User: The binder covers a face of β-strands and neighboring loops on a DUF3168 domain-containing protein from Hyphomicrobiales.

Target sequence: MADPVFELQGAIITRLRATPAVTALVPAERIRDIPNATWTNVDYISVGPSNFMPDDYDCVDGGEVMIQFDCWSVTGLATVRAIADALRVATRDWVPALATNRVVSFSHWRTDYIRNPPINQASVRFTAIIDAI

Starting minibinder sequence: HRMRALIREIREMIEEVEELLAELRELAGDDEETQENFERREHMFKNAKKNFDRLEANEDSDSPEDIFKLVRVEAVAAHLIRRIRRMIAELQ

The two are predicted to dock like this:
Amino acid sequence: MADPVFELQGAIITRLRATPAVTALVPAERIRDIPNATWTNVDYISVGPSNFMPDDYDCVDGGEVMIQFDCWSVTGLATVRAIADALRVATRDWVPALATNRVVSFSHWRTDYIRNPPINQASVRFTAIIDAI
Amino acid sequence: HRMRALIREIREMIEEVEELLAELRELAGDDEETQENFERREHMFKNAKKNFDRLEANEDSDSPEDIFKLVRVEAVAAHLIRRIRRMIAELQ
Repeated sequence: MADPVFELQGAIITRLRATPAVTALVPAERIRDIPNATWTNVDYISVGPSNFMPDDYDCVDGGEVMIQFDCWSVTGLATVRAIADALRVATRDWVPALATNRVVSFSHWRTDYIRNPPINQASVRFTAIIDAI
Repeated sequence: HRMRALIREIREMIEEVEELLAELRELAGDDEETQENFERREHMFKNAKKNFDRLEANEDSDSPEDIFKLVRVEAVAAHLIRRIRRMIAELQ
């Protein structure tokens, strides 16, 4: 079983890069785990904090994942809100197919908007229940 | 039929999750971390309940897709029962 957080992260990135409503706001090359250090005046999406809570009785079975995606915009709060909303819509009613893990449930959990001058941030958190294949 | 039997079983599980969530809420108190953990299970349950209600409203379906969706709801409910029971035990 591969790392369920890493597999889920990749599935979400792939989904977002393939969603026109998202890429119209943030080009696919600016949707990635680690942002380019030169991205100081552009809008982008990066991967934020995550955790995995394994089931307590079996180290080979799944558990719960929380994973955060960060949306960044220097243009303004309205822009970062539009980006975060596009992420939520792109993943609505979607169950990711992972290579070595099975997603039992997946949903947007919470979005927080953060003033972080000179850039605006939206923290988009997803939660999932994972079973090992 | 098969879908109706699953719905009956899952409804019982849904009711158990509701009872467990109520118990967990009483035990969680005002601790911020415990409250966030409760809210996360509540969120997962509300999504599963929404999906269950949609499937229950279409109980005459024998489509493999609808049966598969019910099996997924069952798995979520089973997961929540186990997780919430552990959280309650740890708080006592």

How do the two meet?

Expert: Binder helices 2 and 3 lie across that face. It offers acidic Asp55 and Glu64, basic Arg110 and Arg125, and nonpolar surface at Met53, Val104, Trp109 and Ile129. All structures and binding effects here come from computation, not measurement.

User: Each step mutates the best design so far, beginning with E36K and H79N. Binder Glu36 forms a salt bridge with target Arg125, while binder His79 hydrogen-bonds to target Glu64 and rests against it and Ile129. What happens?

Expert: Predicted binding is sharply reduced, and the binder cannot be placed reliably. Lysine may repel Arg125 and asparagine may fall short of Glu64, but either mutation could be responsible.

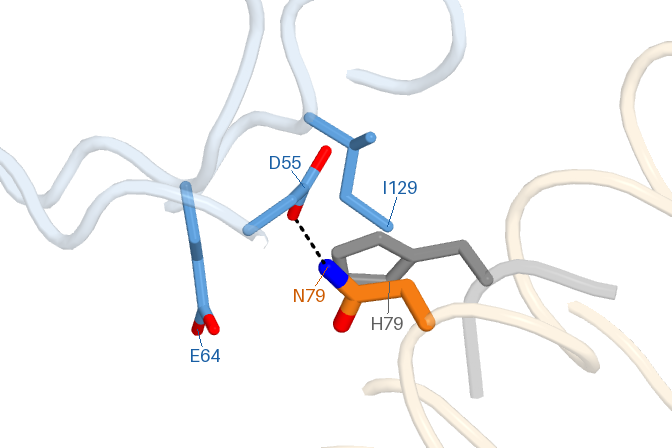
H79N near target Asp55, Glu64 and Ile129, with the old side chain gray, the new one orange and target residues blue. These views use one predicted model apiece and draw its polar contacts as dashes; the discussion ignores those that don't recur across predictions.

User: What about R86K? Binder Arg86 only grazes target Asp56.

Expert: It is predicted to be neutral. Lysine forms a salt bridge with Asp56, but an exposed ion pair at the rim probably adds little.

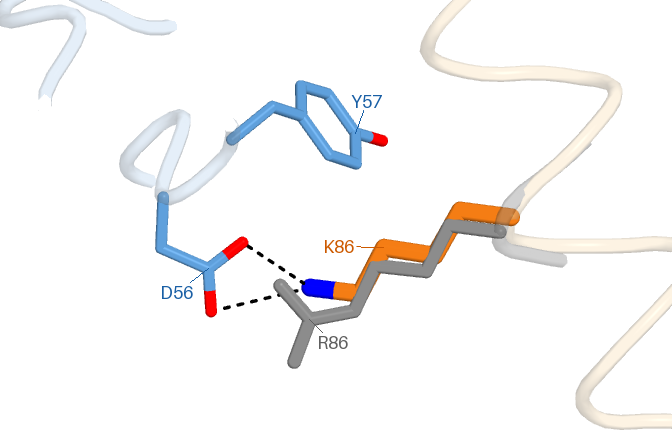
R86K beside target Asp56 and Tyr57.

User: And A75I with H79D? Binder Ala75 brushes target Val104, and His79 meets target Glu64 and Ile129.

Expert: The pair is computed to be highly unfavorable, leaving no trustworthy model of the complex. Aspartate would bring negative charge close to Glu64, though crowding by isoleucine could also contribute.

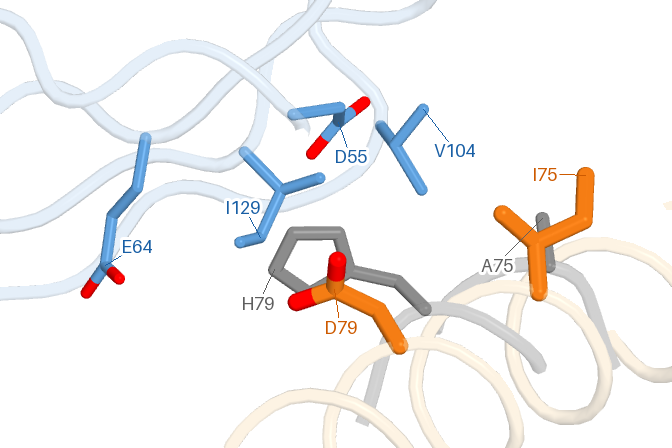
H79D and A75I with target Asp55, Glu64, Val104 and Ile129.

User: Next come N47K and R86M. Binder Asn47 hydrogen-bonds to target Ser107, and Arg86 skims target Asp56.

Expert: Predicted binding is essentially unchanged. Lys47 lies against Ser107 and hydrogen-bonds to the target's Phe106 backbone, while Met86 leans on target Tyr57. Both positions seem permissive.

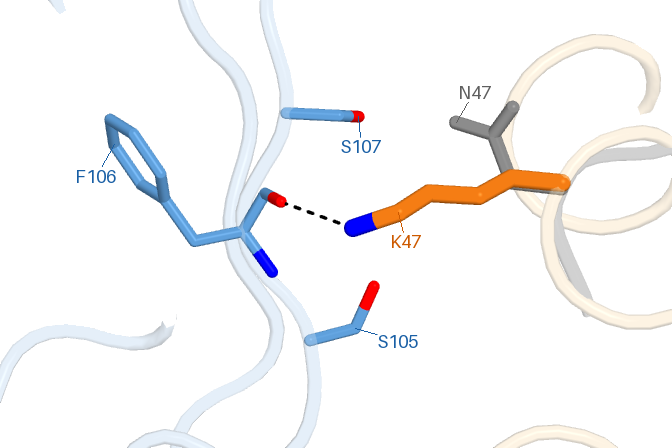
N47K beside target Ser105, Phe106 and Ser107.

User: What does N47F do in place of that hydrogen bond to target Ser107?

Expert: Predicted affinity holds steady. The ring rests on Ser107, perhaps making up for the polar contact. Binder Arg40 also loses its hydrogen bond to target Thr127.

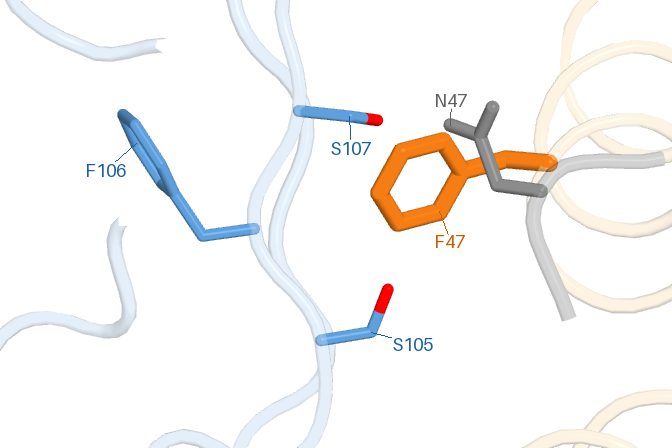
N47F beside target Ser105, Phe106 and Ser107.

User: How about E39F? Binder Glu39 has a salt bridge with target Arg110.

Expert: The mutation is predicted to be neutral. Phenylalanine gives up the bridge and only brushes target Trp109, suggesting that this ion pair is dispensable.

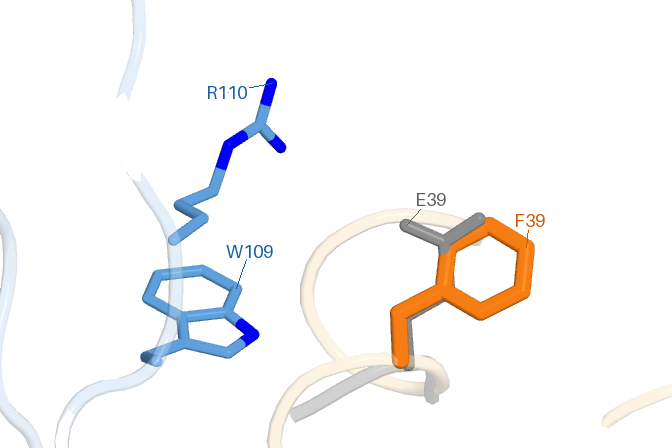
E39F near target Trp109 and Arg110.

User: And I7V, in binder helix 1, where isoleucine makes no lasting contact with the target?

Expert: Predicted binding stays about the same. Valine also sits away from the target, and the helices presumably tolerate one methylene less. Binder Arg40's hydrogen bond to target Thr127 drops out here too, at no evident cost.

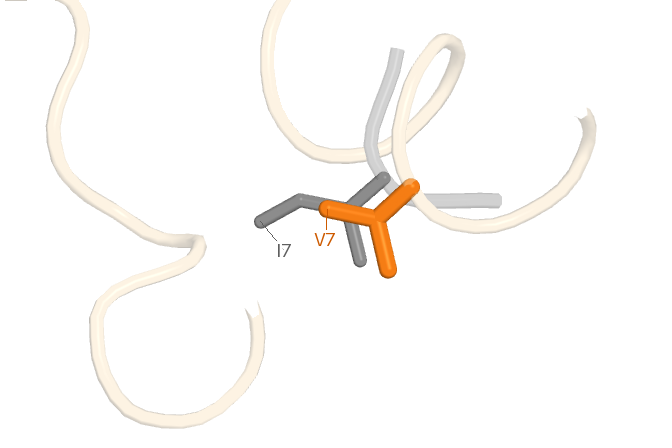
I7V, with no target residue near enough to draw.

User: Consider H79F with R83M. Binder His79 hydrogen-bonds to target Glu64. Binder Arg83 bridges to target Asp55 and Glu64, lies against Met53, and hydrogen-bonds to the backbone of Met53 and Pro54.

Expert: Predicted affinity decreases. Phe79 touches Asp55, Glu64 and Ile129, and Met83 keeps only the Met53 contact. Binder Arg82 picks up a salt bridge to Asp55, but this acidic patch probably misses its polar partners. The cost cannot be divided between the mutations.

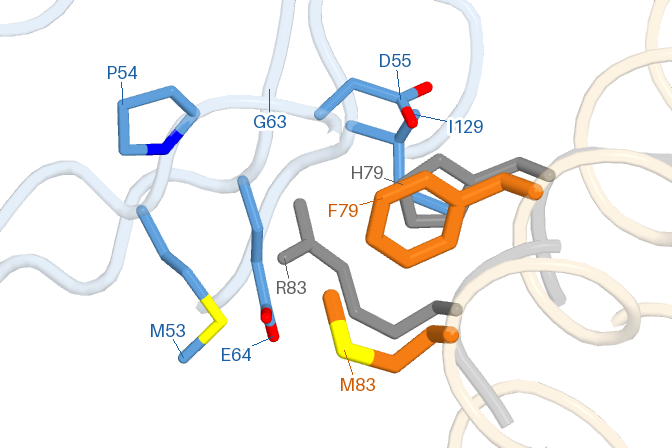
H79F and R83M with target Met53, Pro54, Asp55, Glu64 and Ile129.

User: What of E39D with H43L? Binder Glu39 pairs with target Arg110. Binder His43 rests on target Trp109 and hydrogen-bonds to Ser107 and the His108 backbone.

Expert: Together they leave predicted binding unchanged. Both new side chains lie against Trp109, and binder Glu36 takes over the bridge to Arg110. Nonpolar contact may compensate for the histidine's hydrogen bonds.

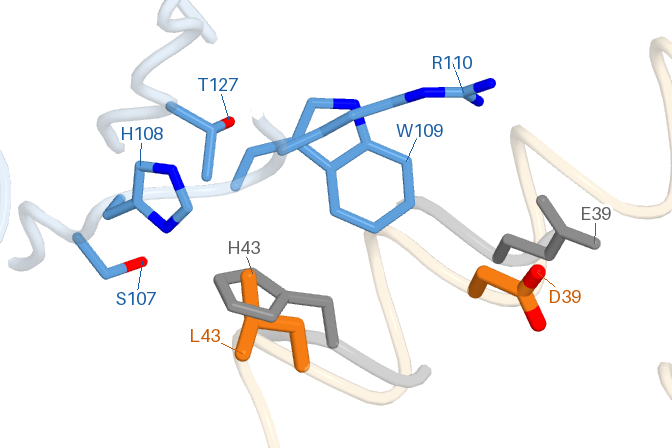
H43L and E39D with target Ser107, His108, Trp109 and Arg110.

User: And H43N with R83N? Binder His43 meets target Ser107, His108 and Trp109, while Arg83 holds target Met53, Pro54, Asp55 and Glu64.

Expert: This step is predicted to be strongly deleterious, and no dependable binding arrangement emerges. Asparagine lacks arginine's reach and charge and covers less surface than histidine, so both helices may lose their grip.

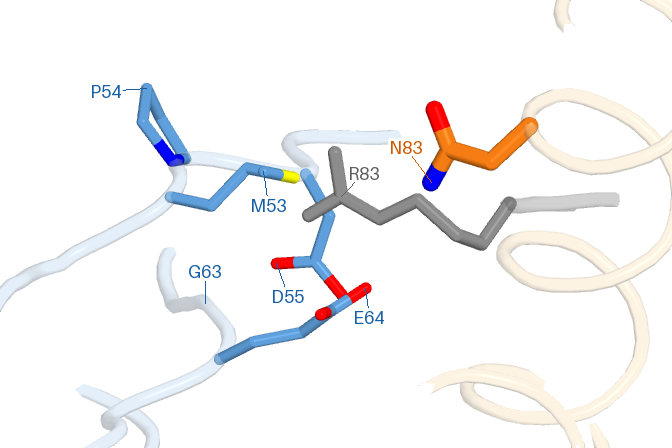
R83N near target Met53, Pro54, Asp55 and Glu64.

User: Now N37L with N47F. Binder Asn37 has no persistent target contact, and Asn47 hydrogen-bonds to target Ser107.

Expert: Predicted affinity increases greatly, and with both mutations this becomes the best design so far. Leu37 settles against target Met53, and Phe47 against Ser107. Binder Arg40 trades its hydrogen bond to target Thr127 for one to Asn51, while Arg83 loses its bridge to target Glu64. Since N47F alone is computed to be neutral, leucine covering the nonpolar methionine is the likely source, although it may need Phe47 alongside.

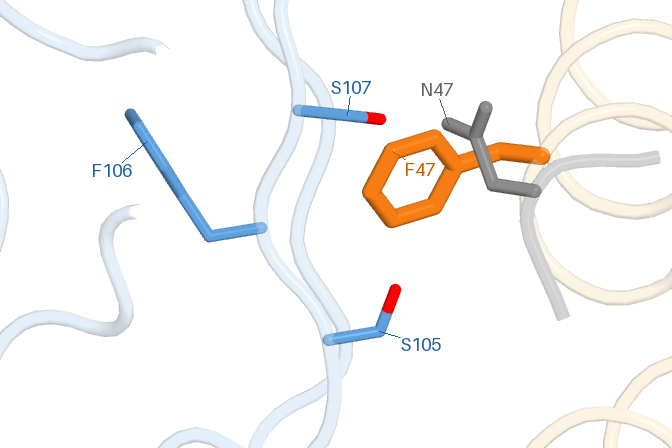
N47F with target Ser105, Phe106 and Ser107.

User: From there, what does R40L do? Binder Arg40 now hydrogen-bonds to target Asn51, bridges to Glu64, and stretches along Met66, Trp109 and Thr127.

Expert: It is computed to be unfavorable. Leucine retains only Trp109 and Thr127. The site appears to want both arginine's long stem and its charged tip.

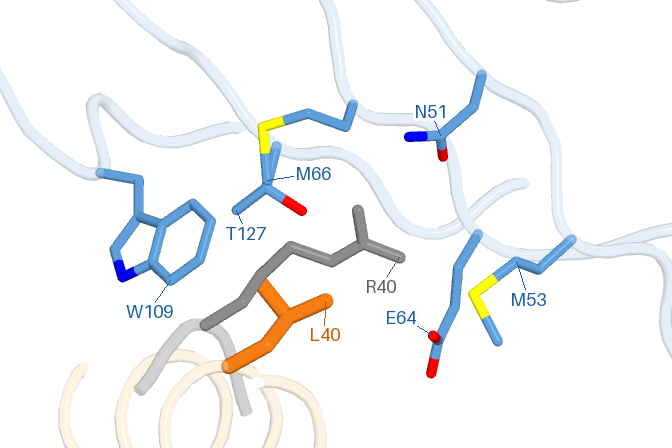
R40L among target Asn51, Glu64, Met66, Trp109 and Thr127.

User: And its neighbor, R41Y? Binder Arg41 also forms a salt bridge with target Glu64.

Expert: Predicted binding is greatly reduced. Tyrosine touches Glu64 and hydrogen-bonds to it, binder His79 no longer rests against that glutamate, and binder Arg83 regains its bridge there. A neutral hydrogen bond seems a poor substitute for positive charge at position 41.

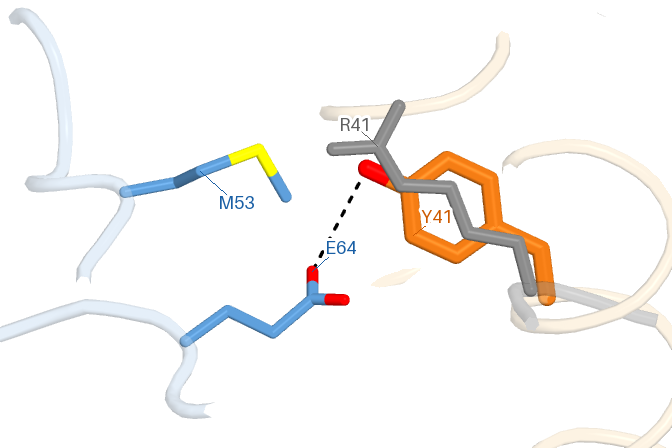
R41Y beside target Met53 and Glu64.

User: Suppose R40L comes with A75L. Binder Arg40 spans target Asn51, Glu64, Met66, Trp109 and Thr127, and Ala75 lightly touches target Val104.

Expert: Predicted affinity decreases, as with R40L alone. Leu75 makes fuller contact with Val104, but Leu40 again keeps only Trp109 and Thr127. The added bulk apparently cannot make up for the arginine.

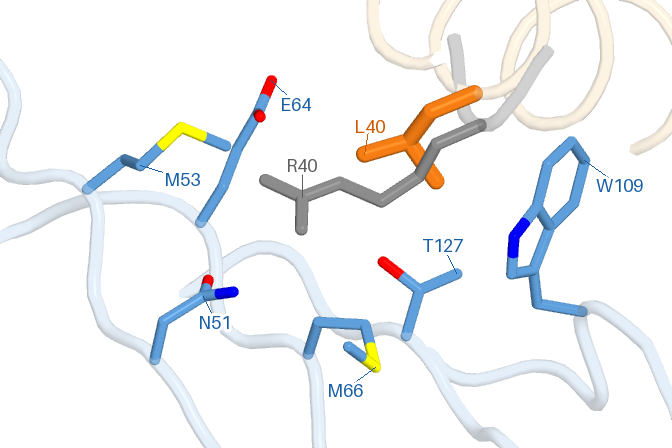
R40L with target Asn51, Glu64, Met66, Trp109 and Thr127.

User: What about H43Y with R82K? Binder His43 contacts target Ser107, His108 and Trp109, and binder Arg82 now pairs with target Asp55.

Expert: The combination is computed to be very unfavorable. Tyr43 lies against His108 and Trp109 and keeps the backbone hydrogen bond, but loses Ser107. Lys82 hardly reaches Asp55. The larger ring, the broken salt bridge or both could be at fault.

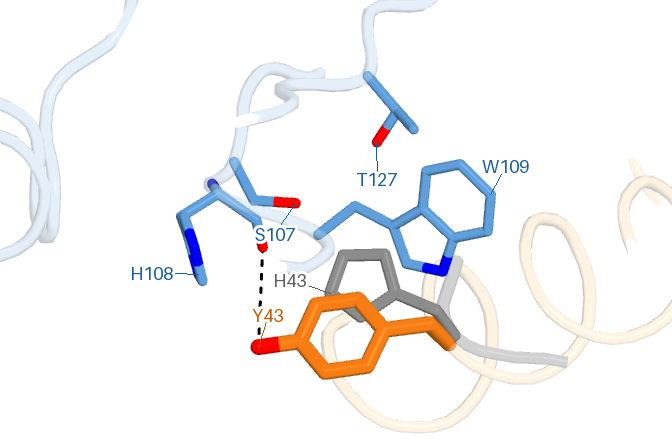
H43Y near target Ser107, His108, Trp109 and Thr127.

User: And R40M with R41Y? Both binder arginines bridge to target Glu64, with Arg40 also contacting Asn51, Met66, Trp109 and Thr127.

Expert: Predicted affinity decreases steeply. Met40 keeps Trp109 and Thr127, while Tyr41 just skims target Met53 and Glu64. Losing charge beside Glu64 is the likely cause, even though binder Arg83 bridges to it again. R41Y alone already carries a large predicted penalty, so methionine's share is unclear.

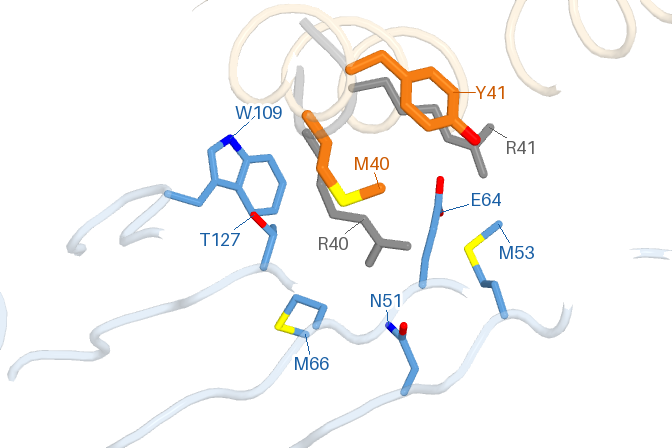
R40M and R41Y with target Met53, Glu64, Trp109 and Thr127.

User: How does E12P fare? Binder Glu12, in helix 1, makes no stable contact with the target.

Expert: Predicted binding is unchanged. Proline also stays clear of the target, which may explain the result. It tends to disrupt helices, however, so this is no assurance about folding.

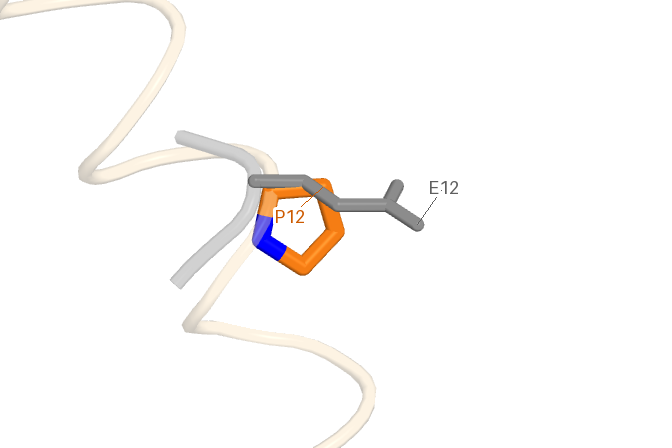
E12P, with no target residue close enough to show.

User: Take E39I with M44F. Binder Glu39 pairs with target Arg110, and binder Met44 nestles against target Glu64, Thr127 and Ile129.

Expert: They are predicted to be deleterious. Ile39 rests on target Trp109, and Phe44 keeps methionine's partners while adding target Ala128. Binder Glu36 and Arg40 both leave Trp109, and Glu36 loses target Arg125. Given the earlier tolerance at position 39, the rigid ring may be displacing helix 2, though neither mutation is tested alone.

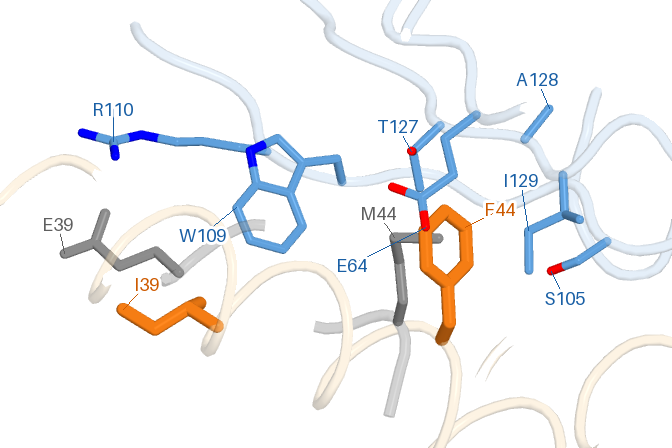
M44F and E39I with target Glu64, Trp109, Arg110, Thr127, Ala128 and Ile129.

User: And V76A? Binder Val76 sits against target Ile129.

Expert: Predicted binding is improved, so the mutation is kept. Alanine only grazes target Val104, Ser105 and Ile129, but binder Arg72 and Ala75 now settle against Val104, and Phe47 reaches target Phe106. A smaller side chain probably lets the helices sit closer.

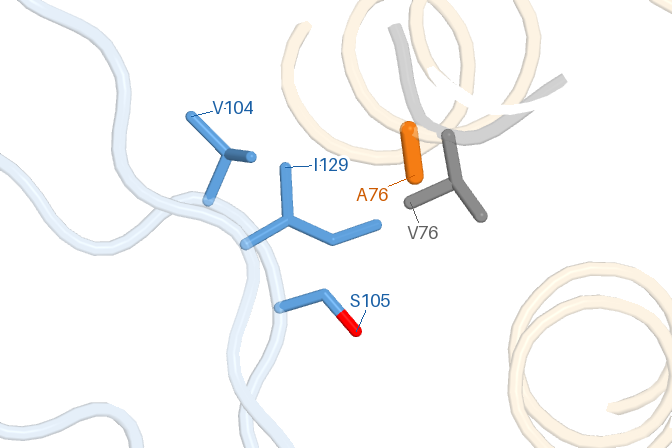
V76A near target Val104, Ser105 and Ile129.

User: Which design is best overall, and what does this target want?

Expert: The best carries N37L, N47F and V76A. Its modelled interface is confident, and predicted binding is greatly improved over the start.

Final sequence: HRMRALIREIREMIEEVEELLAELRELAGDDEETQELFERREHMFKFAKKNFDRLEANEDSDSPEDIFKLVRVEAAAAHLIRRIRRMIAELQ

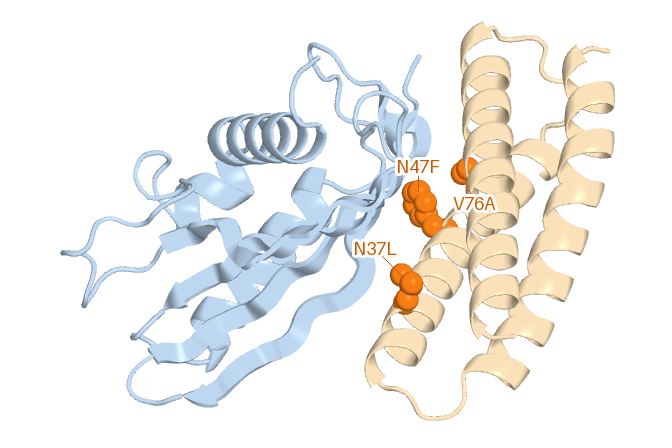
The whole final complex, with the target pale blue, the binder pale orange and side chains that differ from the start as orange spheres.

The predictions favor positive charge around target Glu64, supplied by binder Arg40 and Arg41. They also favor keeping binder His79 beside Glu64, and Arg82 and Arg83 beside target Asp55, although those positions change only in paired mutations.

Around that polar center, they favor nonpolar side chains that fit: binder Leu37 on target Met53, flexible Met44 against target Thr127 and Ile129, and small Ala76 near target Val104. Binder Phe47 suits target Phe106 and Ser107, without a predicted benefit on its own. Binder position 43 covers target Trp109 with histidine, and accepts leucine alongside E39D. Positions 39 and 86 appear forgiving.

The clearest things to avoid are uncharged replacements at binder positions 40 and 41. Acid at 79, lysine at 36 and larger rings at 43 or 44 are also suspect, on evidence from pairs alone. Extra contacts are not enough in these predictions: the target seems to want its acidic residues matched and room for the helices to lie close.